Interviewer: What is the target?

Designer: Bacterial ferrous iron transport protein A. The site spans strands carrying arginine, lysine and some hydrophobic side chains, plus neighbouring loops.

Interviewer: The target sequence is MNLDTLPIRASARITSIDWTAIPETEGHRLRSLGFDAGVKVQALHKGILFWRDPIAVRIGRMTVALRRKVAIAINCEQDT

The starting antibody Fv is VH: QVQLQESGAELVRPGASVKLSCKASGYTSTSSNMNWVKQRPGQGLEWIGNIYPSNGITNYNQKFKDKATLTVDKSSNTAYIQLSSPTSEDSAVYYCTRLDDSGEYWGQGTTLTVSA VL: DIQLTQSPALMSASPGEKVTMTCSASSSDGVAYWYQQKPRSSPKPWIYLTSNLDSGVPARFSGSGSGTSYSLTISSMEAEDAATYYCQQNDDNTETFGGGTKLELK

The two are predicted to dock like this:
């Protein structure tokens, strides 16, 4: 699954990130915020139906807005 | 628009297991998060736990781990809470809630009364 | 475990007064959600992700905060704002509600 399909309020671990599907400027930002395989994330909220972007994701102590195209590139496994 | 229909008020004797239901209608997302919330008369809200219908994963408030069992029937879009060995402490209103891409929805609440 | 402490537990305000209530978290950095509840009614989603008003919420409401401290503000009290307000946060895979602030019309 990926961060776009992770249910709201669910926690997961990143399994891989397809950096080639992410624009270079956004990729640099995500790396600087600590996105990487093995990192814990939580889907907090998805954008209102109006645009469906952004998705609010918790990583560490930060809340980060991700575009849907970026969220699809971040593979994860939901915590049990 | 999503609607949550909870089962009707229940009056039970102590020890008689009870199962409350919450049926979702309208738009139904496969990525939903179904929650149960307890409220005793004149008191605050207590989160009991949740279930993800897509995969059946559950999470519980530690206080309710031995009291409540959450299940779903995906074919009927119905979530259930089963309360084991009810006591007077379980007398409350029980809300179901649903979170998905379209918003957050609350049922009307089911009043459970556990008589002596 | 997250503990959420809402202050005050009970308050009164006259029409037109500014109202501020607080929600303190014991150990979480994140966001807060707020709910409005009137007697014999289910809670209504009111503010999400700390500062975003839910659909239909009057513009006189605002939310703010970060870290362990969050607040809900009404810029000018209206009679219809008398209700109990609950804050909520997620702790990993679990959720916690505050004890509530009951706001009465003076």
């Amino acid at each position: 699954m990926n961060l776009d399909t992770l249910p709201i309020r669910a926690s997961a671990r990143i399994t891989s990130i397809d950096w080639t599907a992410i624009p270079e400027t956004e990729g640099h930002r995500l790396r600087s915020l600590g996105f990487d395989a093995g990192v814990k994330v939580q889907a907090l909220h998805k954008g209102i139906l109006f645009w469906r972007d952004p998705i609010a994701v918790r990583i560490g102590r930060m809340t980060v807005a991700l575009r849907r195209k970026v969220a699809i590139a971040i593979n994860c496994e939901q915590d049990t | 628009q999503v609607q949550l229909q909870e089962s009707g008020a229940e009056l039970v004797r102590p020890g008689a297991s009870v199962k409350l239901s919450c049926k979702a209608s309208g738009y139904t997302s496969t990525s939903s998060n179904m929650n149960w919330v307890k409220q005793r008369p004149g008191q605050g809200l207590e989160w009991i736990g949740n279930i993800y219908p897509s995969n059946g994963i559950t999470n519980y408030n530690q206080k309710f781990k031995d009291k409540a069992t959450l299940t779903v029937d995906k074919s009927s879009n119905t979530a259930y809470i089963q309360l084991s060995s009810p006591t007077s402490e379980d007398s409350a209103v029980y809300y179901c809630t649903r979170l998905d891409d379209s918003g957050e929805y609350w049922g009307q609440g089911t009043t459970l009364t556990v008589s002596a | 475990d997250i503990q959420l402490t809402q202050s005050p537990a009970l308050m009164s305000a006259s029409p037109g007064e500014k109202v501020t209530m607080t929600c303190s978290a014991s150990s979480s950095d994140g966001v807060a959600y707020w709910y409005q509840q009137k007697p014999r009614s289910s809670p209504k989603p009111w503010i999400y992700l700390t500062s975003n008003l839910d659909s239909g919420v009057p513009a006189r409401f605002s939310g703010s905060g970060s870290g362990t401290s969050y607040s809900l503000t009404i810029s000018s009290m209206e009679a219809e704002d008398a209700a109990t307000y609950y804050c909520q946060q997620n702790d990993d895979n679990t959720e916690t509600f505050g004890g509530g602030t009951k706001l009465e019309l003076k």

How should we read the results?

Designer: All structures and outcomes here are computed predictions, not laboratory measurements. Numbering runs sequentially along each chain. Antibody residues are marked HC (heavy chain) or LC (light chain), and unmarked residues are the target's.

Interviewer: The first candidate has LC Y48I and LC N90E. What happens?

Designer: LC Tyr48, in the framework, rests against His45, while LC Asn90, in CDR-L3, grazes Arg9, Gln42 and Arg58. The pair is predicted to be severely damaging. No reliable pose emerges, so the cause is unclear, but offering glutamate to nearby arginines is evidently not enough.

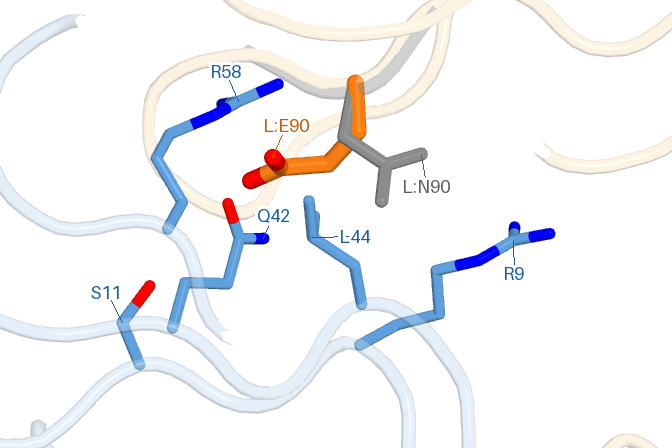
LC N90E overlaid on the earlier pose, with the old side chain gray, the new one orange, and target Arg9, Gln42, Leu44 and Arg58 blue. In every panel, a dashed line is a polar contact in that particular model; the text goes by what most predictions agree on, which may be fewer bonds.

Interviewer: And HC S31N with LC N90F?

Designer: HC Ser31, in CDR-H1, brushes Thr5, Pro7 and Ile8, and LC Asn90 has only its light contacts. This candidate is expected to be a stronger binder and becomes the working design. HC Asn31 hydrogen-bonds to the Thr5 backbone. LC Phe90 packs against Arg9, Gln42 and Leu44, with a backbone hydrogen bond to Arg58. Its ring probably fills space that asparagine leaves open, though either substitution could contribute.

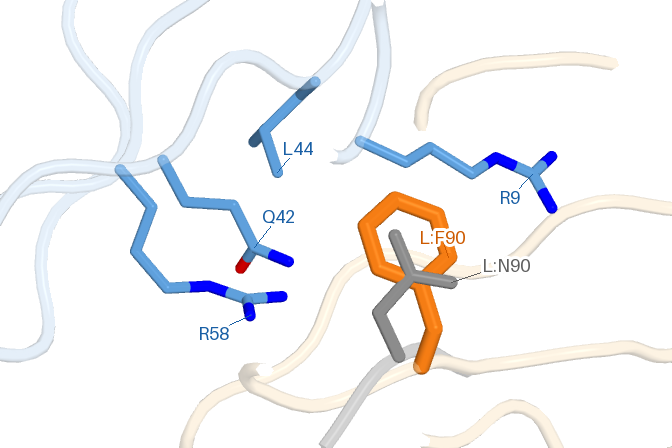
LC N90F with Arg9, Gln42, Leu44 and Arg58.

Interviewer: What about HC L99I with LC F90N?

Designer: HC Leu99, in CDR-H3, lies against Arg9, as does LC Phe90. The combination is expected to reduce affinity sharply. There is no dependable pose, and losing the ring is a plausible cause.

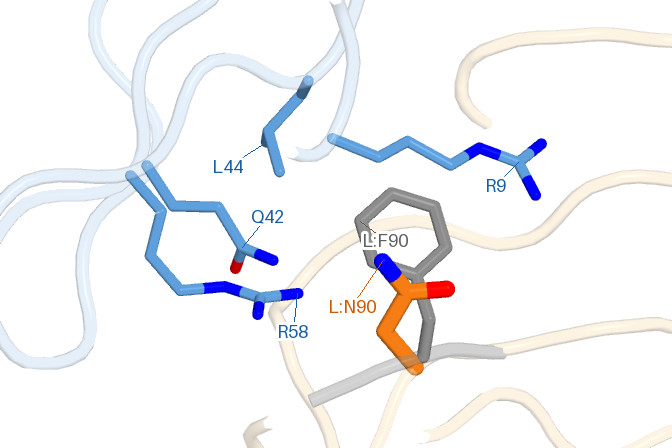
LC F90N overlaid on the earlier pose, with Arg9, Gln42, Leu44 and Arg58.

Interviewer: How do HC N55R and LC D92E fare?

Designer: HC Asn55, in CDR-H2, hydrogen-bonds to Gln78, and LC Asp92 has a backbone hydrogen bond with Ser11. The pair is predicted to be beneficial, and both carry forward. HC Arg55 only skims Gln78, but LC Glu92 adds a salt bridge to Lys40, perhaps through its longer reach. HC Tyr52 and LC Tyr35 also gain hydrogen bonds with Arg9, so the benefit may be indirect.

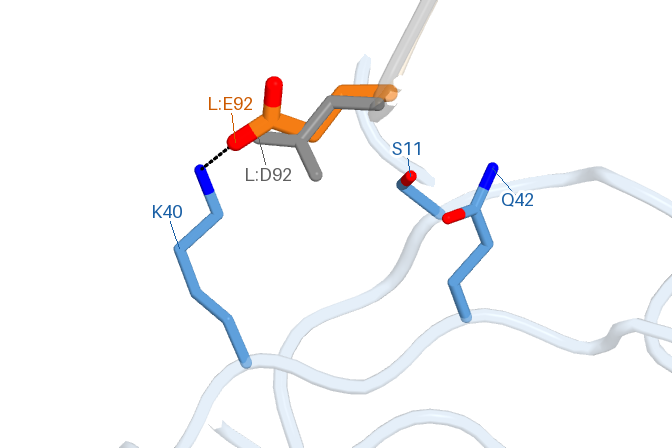
LC D92E with Ser11, Lys40 and Gln42.

Interviewer: Take HC Y52I with HC L99N.

Designer: HC Tyr52 covers Pro7 and Ala10 and bonds to the Arg9 backbone, while HC Leu99 contacts Ile8 and Arg9. This is expected to be a weaker binder. HC Ile52 keeps only Pro7, and HC Asn99 only Ile8. Both smaller side chains let go of Arg9, which likely loosens the fit.

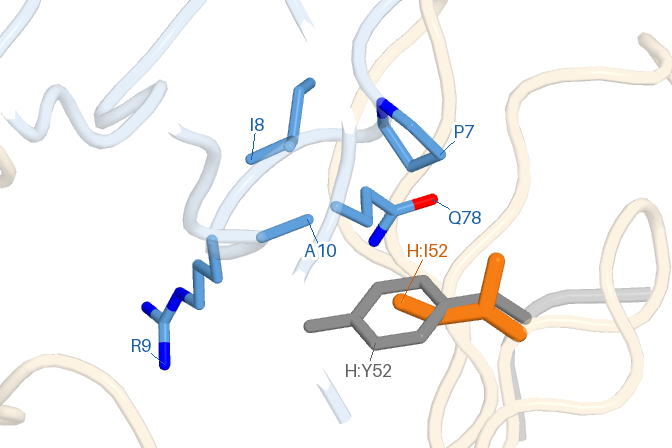
HC Y52I with Pro7, Ile8, Arg9 and Ala10.

Interviewer: What of HC Y27K, HC S32A and HC L99I together?

Designer: HC Tyr27 has no stable target contact, HC Ser32 grazes Pro7, and HC Leu99 sits against Ile8 and Arg9. The trio is expected to enhance affinity and joins the working design. The new residues touch the same partners, so contacts don't explain the gain. It does suggest that isoleucine is not what spoils the earlier pairing with LC F90N.

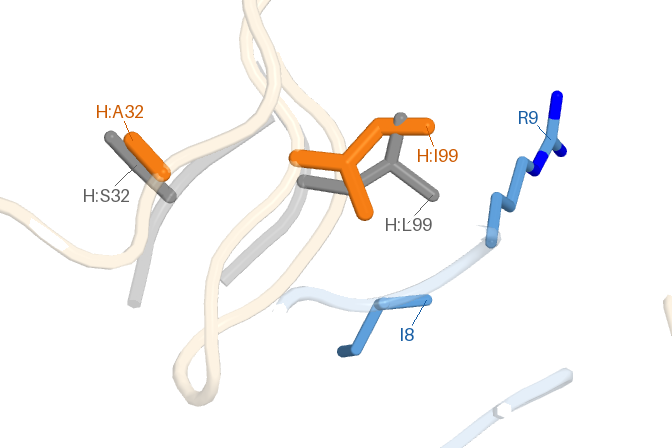
HC L99I and HC S32A with Ile8 and Arg9.

Interviewer: Suppose we make HC R55L and LC D29E?

Designer: HC Arg55 lightly touches Glu77 and Gln78, and LC Asp29, in CDR-L1, is just within reach of Arg58 and Arg61. The change is predicted to be strongly deleterious. The antibody shifts, putting HC Leu55 on Thr63 and LC Glu29 in salt bridges with Arg13 and Lys40. These apparently cannot make up for lost contacts, including the bridge from HC Glu104 to Arg9.

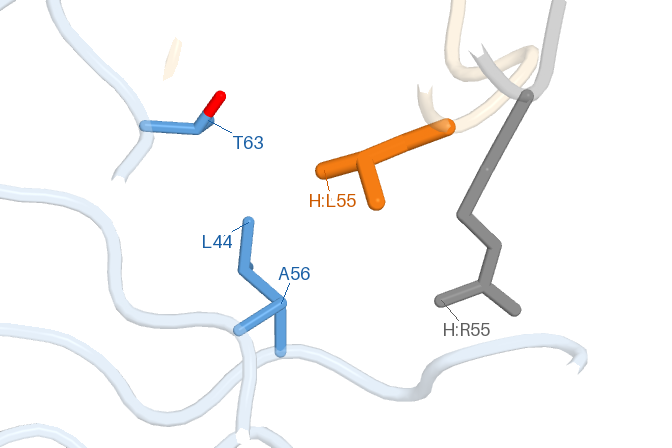
HC R55L, with the old binder overlaid on the new pose, near Leu44, Ala56 and Thr63.

Interviewer: And HC Y52I, HC I99Y and LC E92Y?

Designer: HC Tyr52 and HC Ile99 together cover Pro7 through Ala10, and LC Glu92 has the backbone bond with Ser11. This is expected to be a much weaker binder. In a displaced pose, HC Ile52 meets Leu44, HC Tyr99 meets Arg61, and LC Tyr92 lies across Ser11, Ala12, Lys40 and Asp79. The reshaped surface probably no longer matches the original site.

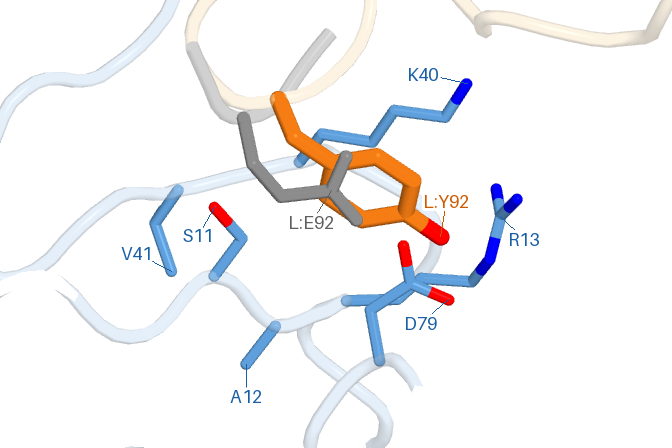
LC E92Y, with the old binder overlaid on the new pose, near Ser11, Ala12, Lys40 and Asp79.

Interviewer: What does HC N33T with HC D100F do?

Designer: HC Asn33 hydrogen-bonds to the backbone of Ile8, a residue HC Asp100 only brushes. The pair is predicted to be damaging. Threonine preserves the bond, but phenylalanine finds no extra packing, and LC Glu92 ends up near the like-charged Asp79. An exposed ring and that repulsion may both cost something.

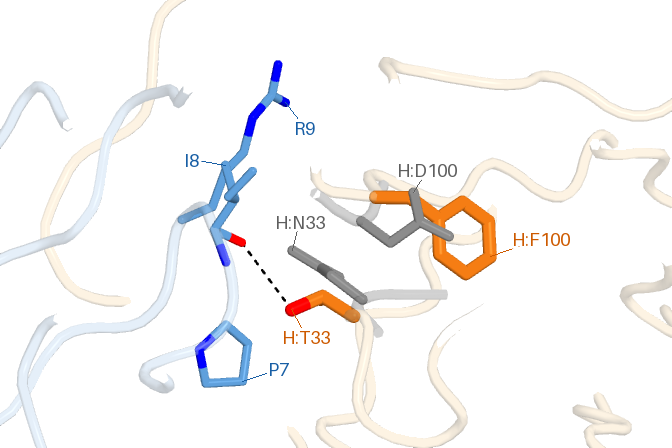
HC N33T and HC D100F with Pro7, Ile8 and Arg9.

Interviewer: How about HC N31M with HC I99E?

Designer: HC Asn31 now rests on Pro7, and HC Ile99 on Ile8 and Arg9. These are expected to reduce affinity greatly. No credible pose forms, but burying a charge against Ile8 could be costly, even with Arg9 nearby.

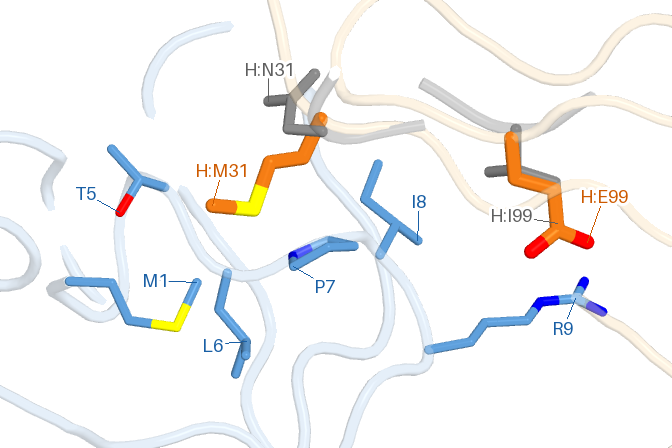
HC N31M and HC I99E overlaid on the earlier pose, with Thr5, Pro7, Ile8 and Arg9.

Interviewer: And LC F90N with LC E95G?

Designer: LC Phe90 packs against Arg9, Gln42 and Leu44, while LC Glu95 forms a salt bridge with Arg9. The result is predicted to be highly deleterious. The pose is uncertain, plausibly because Arg9 loses both a packing surface and a countercharge.

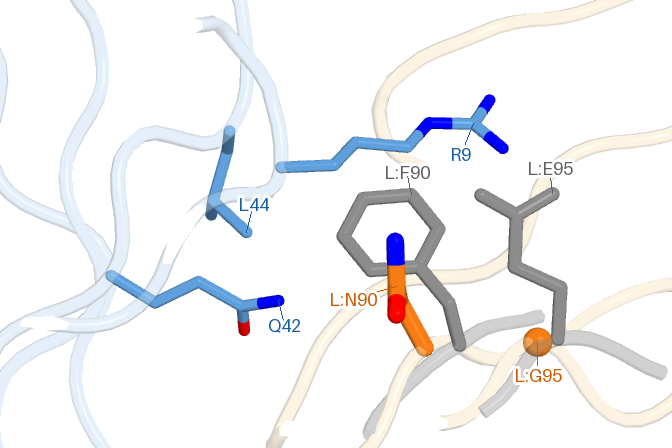
LC F90N and LC E95G with Arg9, Gln42 and Leu44.

Interviewer: Consider HC D100N with LC Q88A.

Designer: HC Asp100 grazes Ile8, and LC Gln88 hydrogen-bonds to Arg9. A far weaker binder is expected. HC Asn100 still grazes Ile8, but LC Ala88 loses touch with the target, and LC Glu92 approaches Asp79. The missing Arg9 bond is a likely factor, though removing the aspartate's charge may matter too.

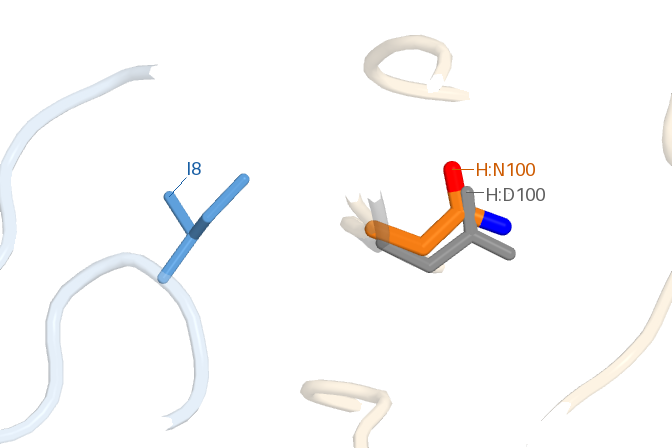
HC D100N beside Ile8.

Interviewer: What happens with HC R55T and LC F90N?

Designer: HC Arg55 skims Glu77 and Gln78, and LC Phe90 spans Arg9, Gln42 and Leu44. This is predicted to be very damaging. HC Thr55 still skims Gln78, but LC Asn90 retains only Arg9, and HC Tyr52 loses its bonds to the target backbone. Asparagine seems too small to cover the patch.

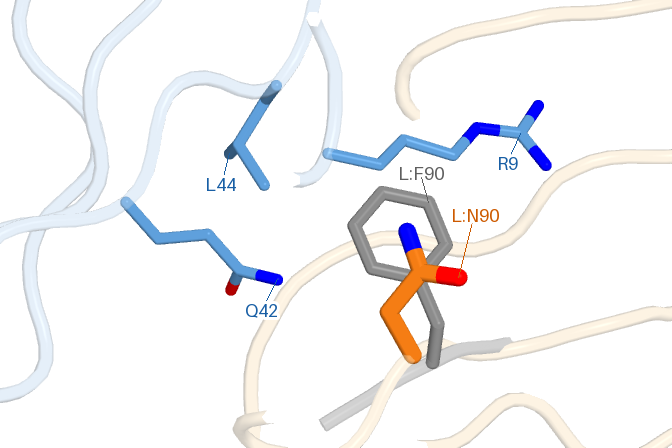
LC F90N with Arg9, Gln42 and Leu44.

Interviewer: And HC R55T with LC E92D?

Designer: HC Arg55 has those marginal contacts, and LC Glu92 its backbone bond with Ser11. The pair is predicted to be neutral, so the working design stays. LC Asp92 keeps that bond and bridges to Lys40, suggesting either acid can serve. HC Thr55 brushes Gln78, and HC Tyr52 again loses its bonds, which points to LC F90N as the previous candidate's main problem.

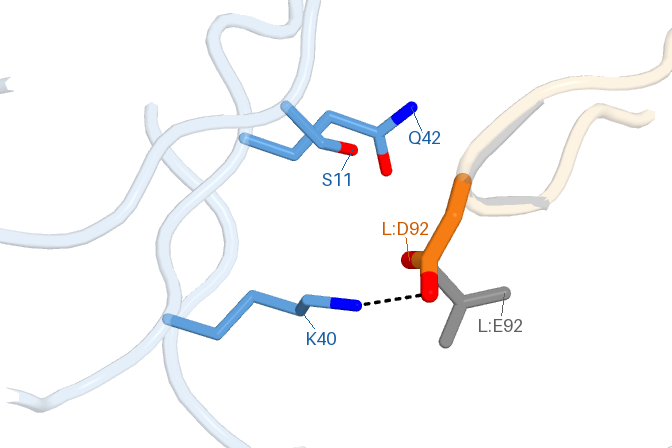
LC E92D with Ser11, Lys40 and Gln42.

Interviewer: What about HC A32S, LC F90N and LC E95L?

Designer: HC Ala32 grazes Pro7, while LC Phe90 and LC Glu95 both engage Arg9. The set is expected to reduce affinity substantially. HC Ser32 behaves like the alanine, but both new LC residues make only glancing contact, and LC Tyr35 loses its Arg9 bond. The pocket around that arginine appears to loosen.

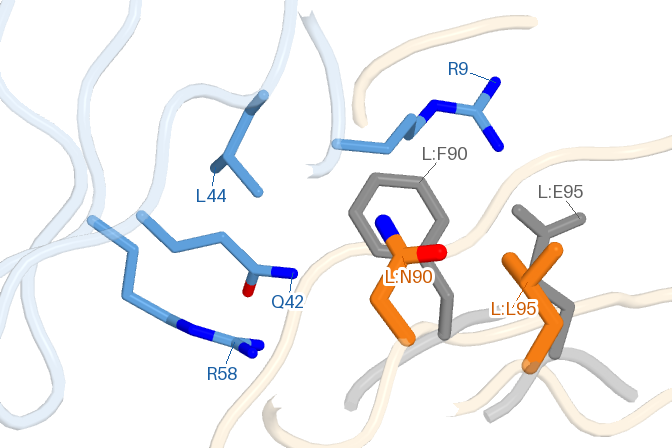
LC F90N and LC E95L with Arg9, Gln42, Leu44 and Arg58.

Interviewer: How do HC I57H and HC I99Y compare?

Designer: HC Ile57, in CDR-H2, lies on Gln78 and Thr80, and HC Ile99 on Ile8 and Arg9. They are predicted to be deleterious. HC Tyr99 adds a hydrogen bond to Arg9, but HC His57 loses Gln78, and HC Asp101 stops packing against Lys46. The bulkier tyrosine may push its neighbours out of place.

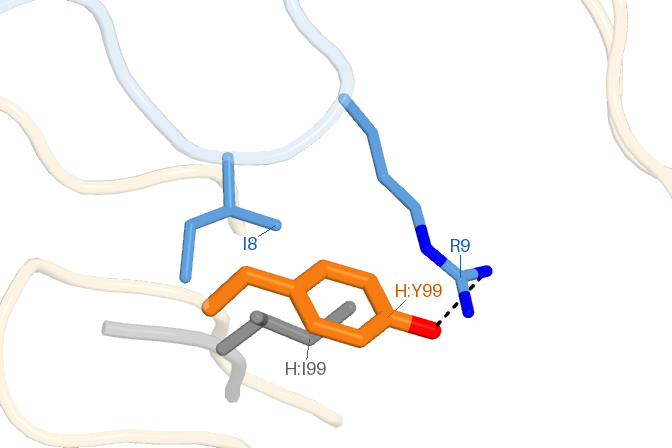
HC I99Y with Ile8 and Arg9.

Interviewer: And HC A32S with HC Y52S?

Designer: HC Ala32 brushes Pro7, and HC Tyr52 packs against Pro7 and Ala10 while bonding to the target backbone. This is expected to be a much weaker binder. HC Ser32 still brushes Pro7, but HC Ser52 makes no lasting contact. HC Asn33 loses its Ile8 bond and HC Glu104 its Arg9 bridge, so the ring probably braces this region.

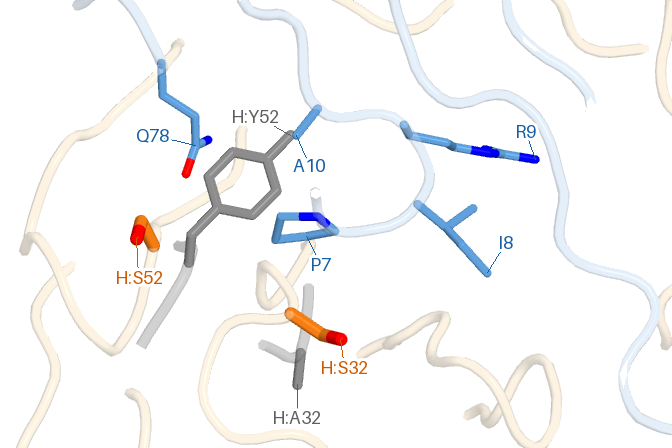
HC Y52S and HC A32S with Pro7, Ile8, Arg9 and Ala10.

Interviewer: Which design is best overall?

Designer: The one carrying HC Y27K, S31N, S32A, N55R and L99I, with LC N90F and D92E. It has a confidently modelled interface and is expected to be a far stronger binder than the start.

Its sequence is VH: QVQLQESGAELVRPGASVKLSCKASGKTSTNANMNWVKQRPGQGLEWIGNIYPSRGITNYNQKFKDKATLTVDKSSNTAYIQLSSPTSEDSAVYYCTRIDDSGEYWGQGTTLTVSA VL: DIQLTQSPALMSASPGEKVTMTCSASSSDGVAYWYQQKPRSSPKPWIYLTSNLDSGVPARFSGSGSGTSYSLTISSMEAEDAATYYCQQFDENTETFGGGTKLELK

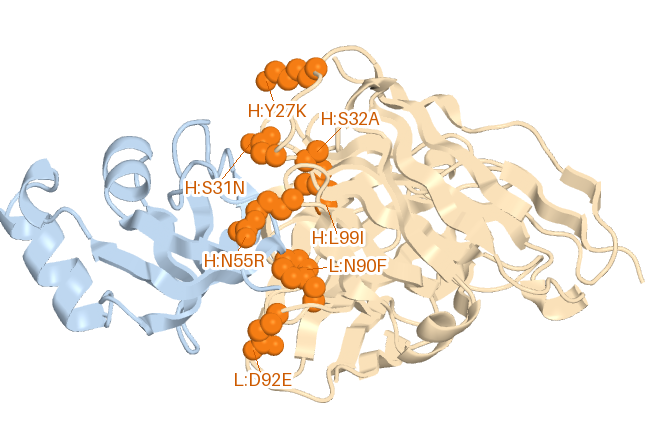
The final complex, with the target pale blue, the binder pale orange, and side chains that differ from the start as orange spheres.

Interviewer: So what does this target want from a binder?

Designer: The predictions favor enclosing Arg9, with acids at HC 104 and LC 95 and hydrogen bonds from LC Tyr35 and LC Gln88. They favor phenylalanine at LC 90, tyrosine at HC 52, and isoleucine or leucine at HC 99 for packing around it. The best design also has HC Asn33 bonding to the Ile8 backbone, HC Asp101 pairing with Lys46, and LC Tyr48 and LC Leu49 covering His45. HC 55 and LC 92 allow some variation.

Most substitutions come in groups, so individual blame is uncertain. Still, the predictions argue against shrinking those rings at LC 90 and HC 52, putting polar or bulky residues at HC 99, removing Arg9's partners, or trading the established pose for new contacts elsewhere.